# Shaping a nanobody against a bacterial FAS1 domain protein

Our target is a bacterial protein containing a FAS1 domain. The site we are looking at combines helical surface with neighbouring loops and the end of the chain, and the binder is a nanobody.

The target sequence: MTLLRKTALALMMSGLVATPALAGHHEGKDKAVGTIVDVAAGNADFETLVAAVKAAGLVETLSGEGPFTVFAPTDEAFATLPAGTLESLLKPENKDQLVSILTYHVVSGKVKAADVVKMDSATTVNGQSADITVMGDTVRIDGATVTATDIYASNGVIHVIDTVIIPD

The starting nanobody: QVQLVESGGGLVQPGGSLRLSCAASRSSISKMIVGWYRQAPGKERESVASHLSKGVILYADSVKGRFTISRDNAKNTVYLQMNSLKPEDTAVYYCTTLNPSEGEFSWGQGTQVTVSS

Predicted starting complex, target first:
Amino acid sequence: MTLLRKTALALMMSGLVATPALAGHHEGKDKAVGTIVDVAAGNADFETLVAAVKAAGLVETLSGEGPFTVFAPTDEAFATLPAGTLESLLKPENKDQLVSILTYHVVSGKVKAADVVKMDSATTVNGQSADITVMGDTVRIDGATVTATDIYASNGVIHVIDTVIIPD
Amino acid sequence: QVQLVESGGGLVQPGGSLRLSCAASRSSISKMIVGWYRQAPGKERESVASHLSKGVILYADSVKGRFTISRDNAKNTVYLQMNSLKPEDTAVYYCTTLNPSEGEFSWGQGTQVTVSS
């Protein structure tokens, strides 16, 4: 067991970099980026969003071909909801309302920040449109402020928002 | 900042009904998330009902099917219709608002509901 570990480390240190099975160009590229769900799951700021996506049964949908644009609330954004609201939404009996909220954060297509600032609204996967307001350097979707943009995934793009937006 | 005043509490027998009202002033509630919380003696405050939008309304398990939250934006008022009341519903009931754009959370002073046989 120790010999196998040393052999693997020596292979990396000895410069045996031409091992084709370990250096597969095609798979390394796809695995490095990942889907919107993979990118969100790898970021500690989106633990609540990932849990909500799982509870809503949307992992497969958002791991699909897309492309998707996701306006992703941070954990702090979810914490601004009234106390007990998130816990209630995560219950199985409230799944339809959770799906309605989460799909309101998703736009079909790859909408970069440069495109968002030219829009008056975005039609969401929920079917309702969210209003887009640009005031100086500040971009808002409904009442949420966009705090970071153009986080790319293999099947779309993520923009970070500071509050949860709610469909009518 | 919004000011909230609850009314409609009182003493009622088990199985009875009450309708709580919450009059808001100084700001419109039309763009706000509104809700009701309650606190029984010796217990922590708990959410009873939340009206996030007309399409997103949430209830505590203990009150589902018995309580209905509603709002009248024109009257700047929030309501809680409480049916089939039980002794465990005895609490002070608080109206709440949250301005989602600013994160400002407001509470009323509360109204007592007592359900006793």

Residues are numbered sequentially along each chain, without an antibody numbering scheme. Every structure and effect here comes from a model, plausible but untested by experiment.

At the outset, the nanobody's CDR2 loop lies against target Thr85, Leu89, Gln97, Ile101 and the tail from Ile166 to Asp168. CDR1 and CDR3 meet at target Pro82, while the framework reaches target Ala83, Lys91 and Glu93. Each design makes one mutation in the best design so far and is compared with it.

## Leu98 to Phe

We begin in CDR3, where Leu98 to Phe is predicted to be neutral. Leucine rests against target Leu81 and Pro82; the ring keeps Pro82 but trades Leu81 for Thr80. Elsewhere, binder Ser101 gains a hydrogen bond to the target's Gly143 backbone, and binder Leu58 leaves target Thr85. Gains and losses may cancel, and we keep leucine.

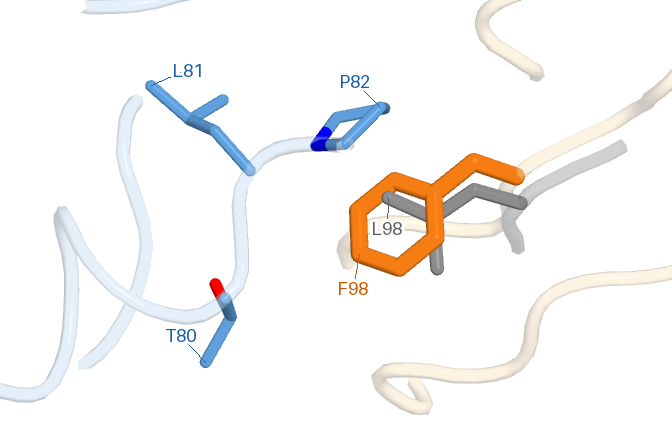
Leu98 to Phe beside target Thr80, Leu81 and Pro82, with the old side chain gray, the new one orange and target residues blue. These views use one predicted model apiece and draw its polar contacts as dashes; the text follows the consensus of the predictions, so the two can differ.

## Ile33 to Val

Shortening Ile33 to Val in CDR1 is expected to reduce affinity sharply. Isoleucine sits against target Pro82, and with valine the model cannot place the nanobody reliably. The missing methyl group may be needed to reach the proline, though we have no dependable structure to check. Isoleucine stays.

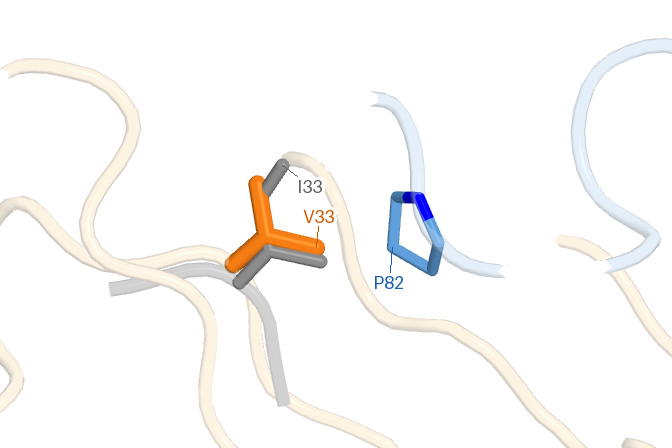
Ile33 to Val, with target Pro82.

## Ile57 to Met

In CDR2, Ile57 to Met is predicted to be deleterious. Isoleucine hydrogen-bonds to target Gln97 through its backbone, while the methionine design yields no trustworthy binding arrangement. Methionine has the same backbone atoms, so that contact does not explain the loss. We discard the mutation.

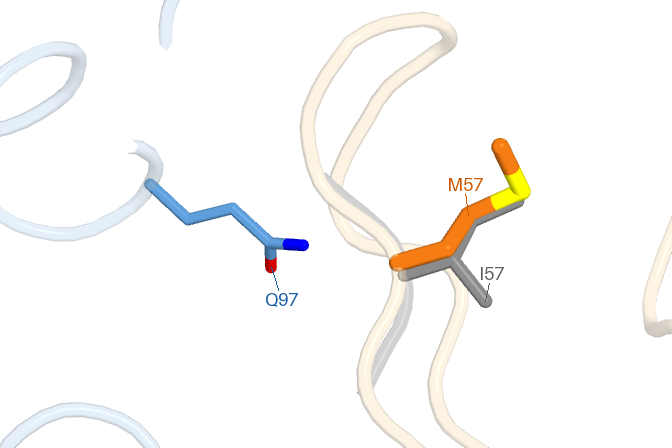
Ile57 to Met, with target Gln97.

## Gly55 to Ser

Also in CDR2, Gly55 to Ser is expected to enhance affinity. Glycine only grazes target Gln97 and Asp168, whereas serine forms a hydrogen bond to the Asp168 backbone. A small polar residue seems well suited to securing the target's tail. This becomes the best design so far.

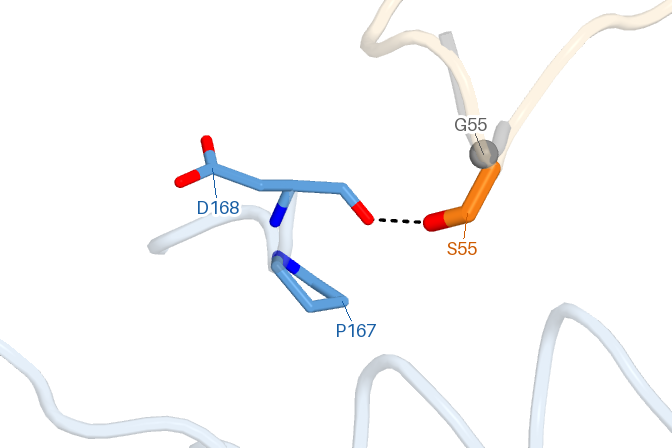
Gly55 to Ser, near target Pro167 and Asp168.

## Gly103 to Arg

With Gly103 to Arg in CDR3, the nanobody is predicted to bind better. Glycine makes no lasting contact. Arginine reaches target Thr80 and Asp162, forming a salt bridge with the aspartate and a hydrogen bond to its backbone. Length and positive charge probably both help at this acidic spot, and we carry arginine forward.

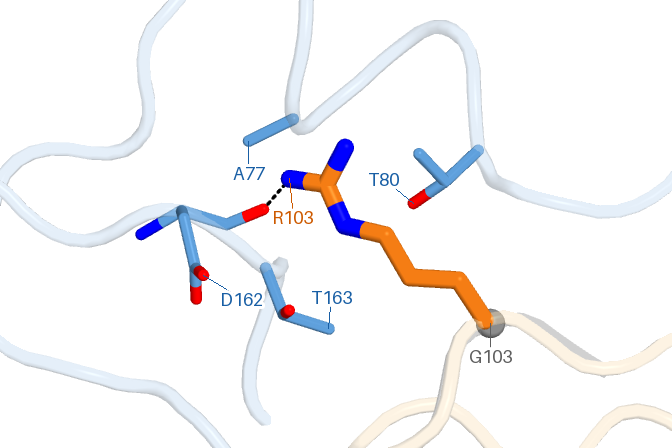
Gly103 to Arg, among target Ala77, Thr80, Asp162 and Thr163.

## Val56 to Thr

Back in CDR2, Val56 to Thr is predicted to be strongly deleterious. Valine nestles against target Ile101 and Ile166; threonine loses both and touches Gln97 instead. The two side chains have nearly the same shape, so the likely problem is a hydroxyl facing a hydrophobic patch. We keep valine.

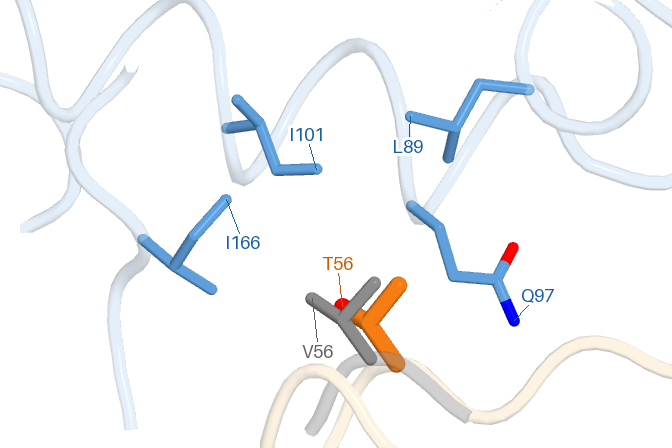
Val56 to Thr, among target Leu89, Gln97, Ile101 and Ile166.

## Ser55 to Leu

Changing Ser55 to Leu gives a design predicted to bind worse. Leucine leans on target Asp168 but gives up serine's hydrogen bond. Binder Val56 also loses target Ile166, and binder Arg103 fits less closely against target Asp162. A bulky, greasy group seems a poor match for the charged tail, so serine remains.

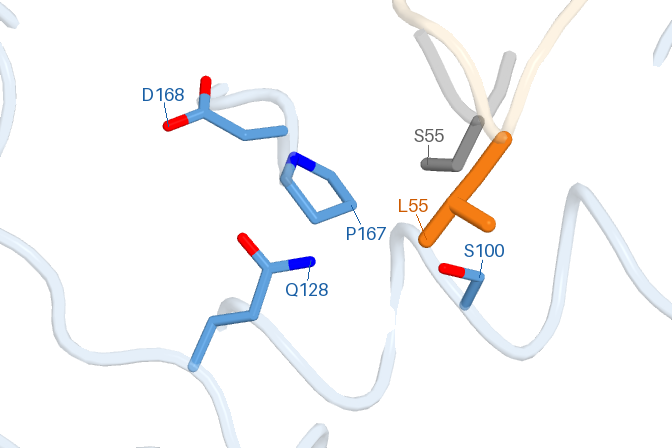
Ser55 to Leu, near target Ser100, Gln128, Pro167 and Asp168.

## Val56 to Ile

Val56 to Ile is predicted to be beneficial. Where valine meets target Ile101 and Ile166, isoleucine meets Ile101 and Gln97. That exchange alone does not explain the gain, but a slightly larger hydrocarbon may fill the space better while staying nonpolar, unlike threonine. Isoleucine joins the best design so far.

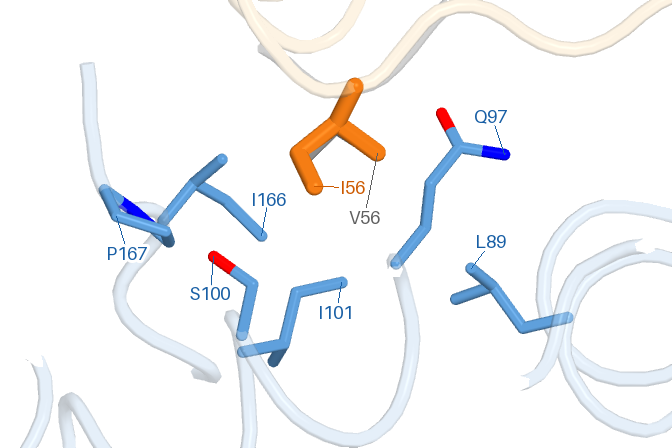
Val56 to Ile, with target Leu89, Gln97, Ile101, Ile166 and Pro167.

## Leu58 to Phe

Further along CDR2, Leu58 to Phe is expected to reduce affinity substantially. The ring retains leucine's contacts with target Thr85, Ser88, Leu89 and Asn94 and adds Gln97, while binder Arg103 picks up target Thr163. But binder Ile57 loses its backbone hydrogen bond to that same Gln97. Perhaps the ring crowds the loop out of position. Leucine stays.

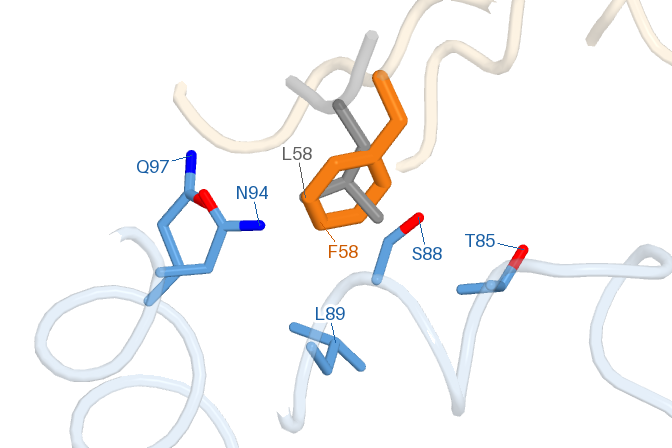
Leu58 to Phe, against target Thr85, Ser88, Leu89, Asn94 and Gln97.

## Ser55 to His

For Ser55 to His, the prediction is weaker binding. Histidine preserves the hydrogen bond to the target's Asp168 backbone and also rests against that residue. However, binder Arg103 loses its bond to the target's Asp162 backbone, so the larger side chain may be shifting the nanobody. We keep serine.

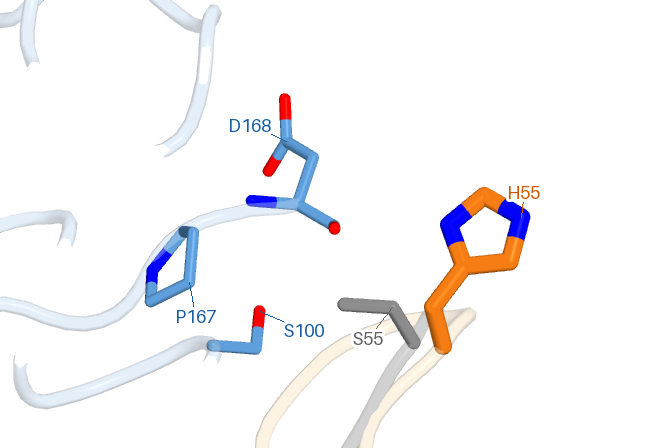
Ser55 to His, near target Ser100, Pro167 and Asp168.

## Ser55 to Gln

Ser55 to Gln is expected to reduce affinity. Glutamine also holds the backbone hydrogen bond and lies against target Asp168, so the contacts show no obvious fault. With leucine, histidine and glutamine all falling short, small size appears to matter alongside hydrogen bonding. Serine is retained.

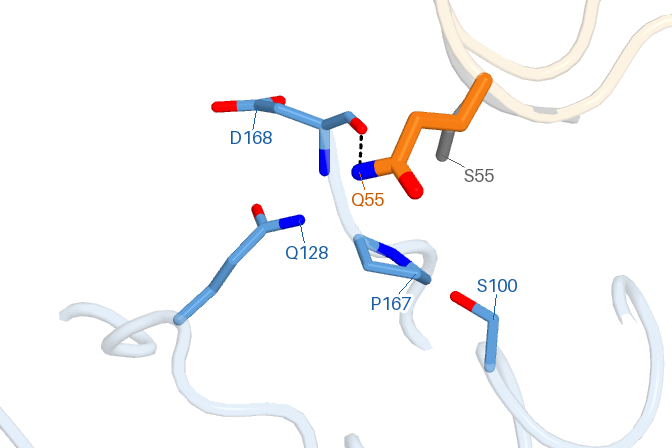
Ser55 to Gln, near target Ser100, Gln128, Pro167 and Asp168.

## Leu52 to Ile

The CDR2 mutation Leu52 to Ile is predicted to make the nanobody bind much worse. Leucine spans target Thr85 and Ile166; isoleucine holds only Ile166. A new hydrogen bond from binder Arg103 to target Thr163 does not compensate. These residues are isomers, so the position of the branch probably matters. We keep leucine.

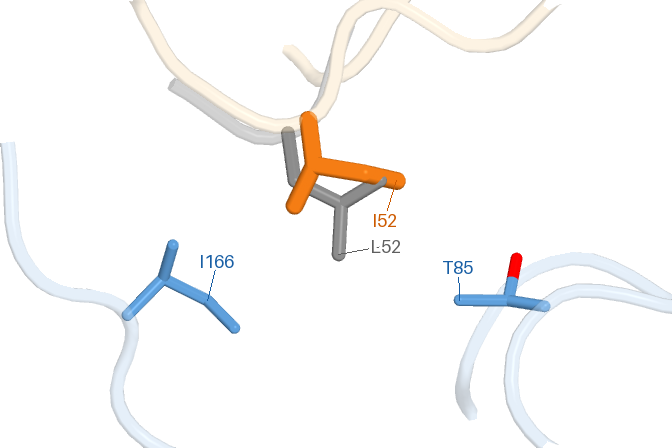
Leu52 to Ile, with target Thr85 and Ile166.

## Leu98 to His

Returning to CDR3, Leu98 to His is expected to enhance affinity greatly. Histidine exchanges leucine's contact with target Leu81 for Thr80, keeps Pro82, and hydrogen-bonds to the Thr80 backbone. Phenylalanine touched the same residues with no predicted gain, which points to the hydrogen bond as the likely difference. This is now the best design so far.

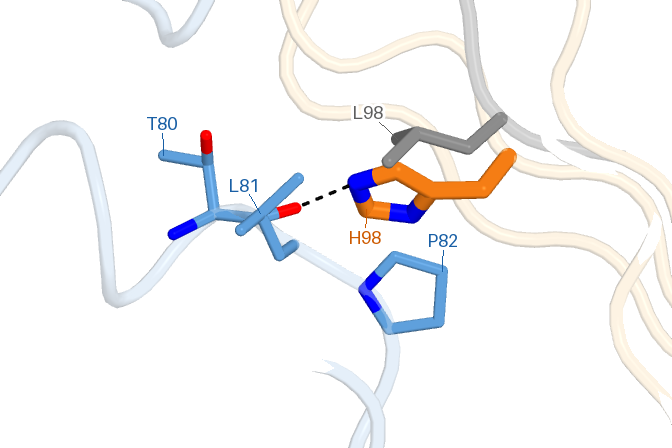
Leu98 to His, beside target Thr80, Leu81 and Pro82.

## Pro100 to Leu

Nearby in CDR3, Pro100 to Leu is predicted to be neutral. Leucine maintains proline's contact with target Thr163 and extends to Leu81. Any benefit may be offset by the loss of proline's rigidity, and we leave proline in place.

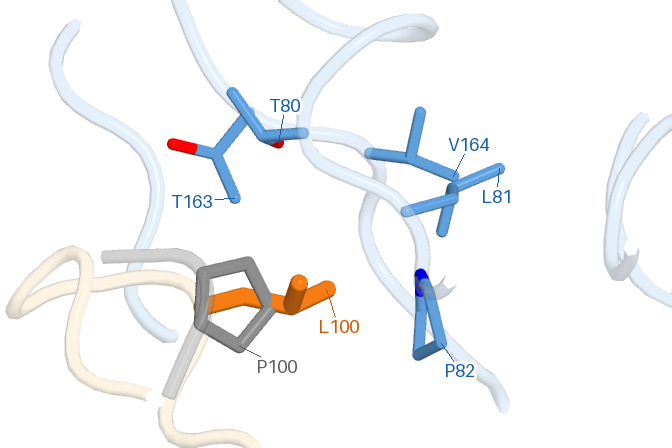
Pro100 to Leu, with target Thr80, Leu81, Pro82, Thr163 and Val164.

## Lys31 to Gly

In CDR1, Lys31 to Gly is expected to leave affinity about the same. Neither residue engages the target consistently. Binder Ile56 loses a contact with target Pro167, and binder Lys64 its salt bridge with target Glu93, apparently at little cost. Lysine stays.

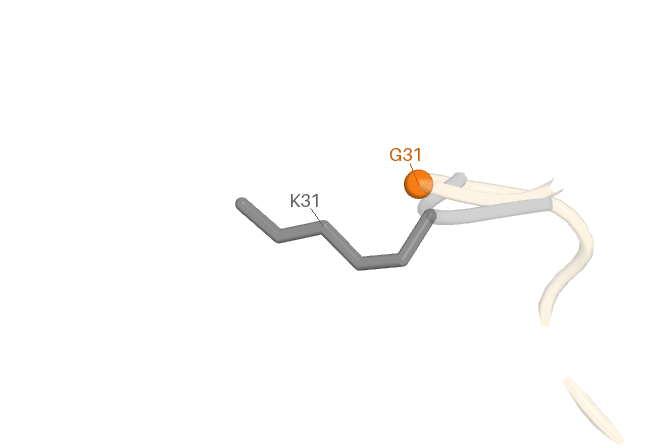
Lys31 to Gly, with no target residue close enough to draw.

## Met32 to Leu

Next door, Met32 to Leu makes little predicted difference. Neither side chain has a stable partner on the target, which probably explains the tolerance. Binder Pro100 gains a contact with target Thr80 without evident benefit, so we retain methionine.

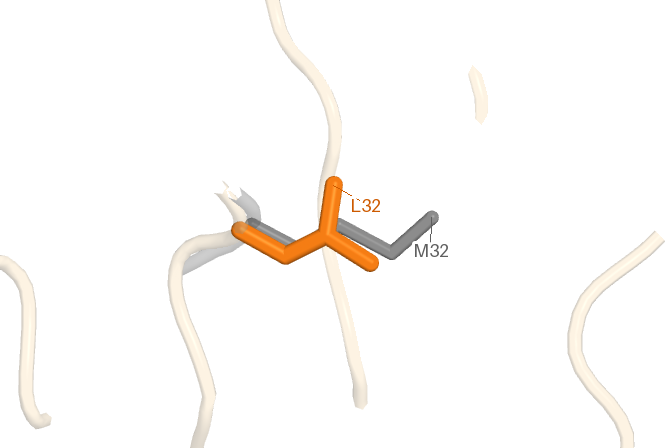
Met32 to Leu, with no target residue within drawing range.

## Lys54 to Arg

Lys54 to Arg, in CDR2, is predicted to be neutral. Lysine merely brushes target Asp168, and arginine finds no regular partner, so the charge seems little used. Binder Pro100 gains target Thr80, while binder Ile56 loses target Pro167. We keep lysine.

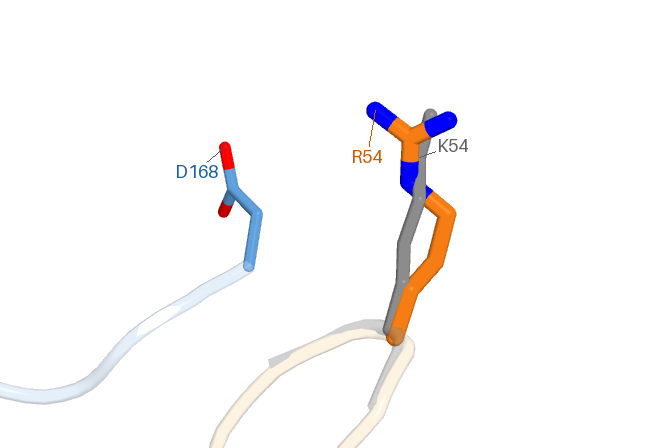
Lys54 to Arg, near target Asp168.

## What this target wants from a binder

The best design overall carries Gly55 to Ser, Val56 to Ile, Leu98 to His and Gly103 to Arg. It is predicted to bind far better than the starting nanobody, with a confidently modelled interface.

The final sequence: QVQLVESGGGLVQPGGSLRLSCAASRSSISKMIVGWYRQAPGKERESVASHLSKSIILYADSVKGRFTISRDNAKNTVYLQMNSLKPEDTAVYYCTTHNPSEREFSWGQGTQVTVSS

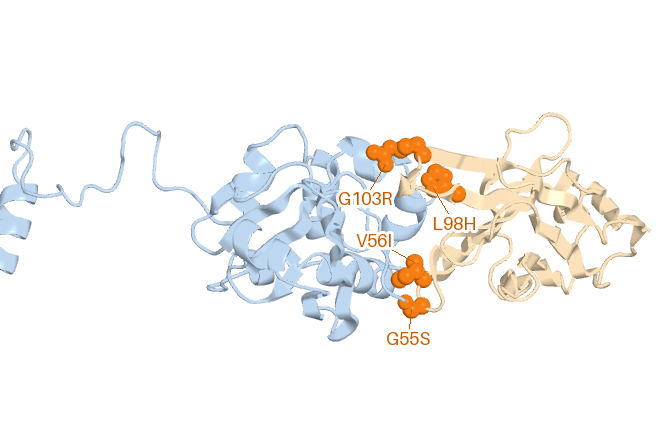
The final complex, with the target pale blue, the nanobody pale orange and the mutated side chains as orange spheres.

The predictions favor a closely fitted aliphatic core. Binder Ile33 covers target Pro82, binder Leu52 spans target Thr85 and Ile166, and binder Leu58 lies along target Thr85, Ser88 and Leu89. Binder Ile56 meets target Gln97, Ile101, Ile166 and Pro167, while its neighbour Ile57 bonds to target Gln97 through the backbone.

Around that core, they favor polar side chains that reach the target's backbone: a small serine at binder position 55 for Asp168, histidine at 98 for Thr80, and arginine at 103 for Asp162. In the final model that arginine also hydrogen-bonds to target Thr163, though its earlier salt bridge is not seen.

They argue against shortening binder position 33, moving the branch at 52, adding bulk at 55, making 56 polar, or placing methionine at 57 or phenylalanine at 58. Extra contact alone is no guarantee: this target appears to reward exact fit and well-placed hydrogen bonds.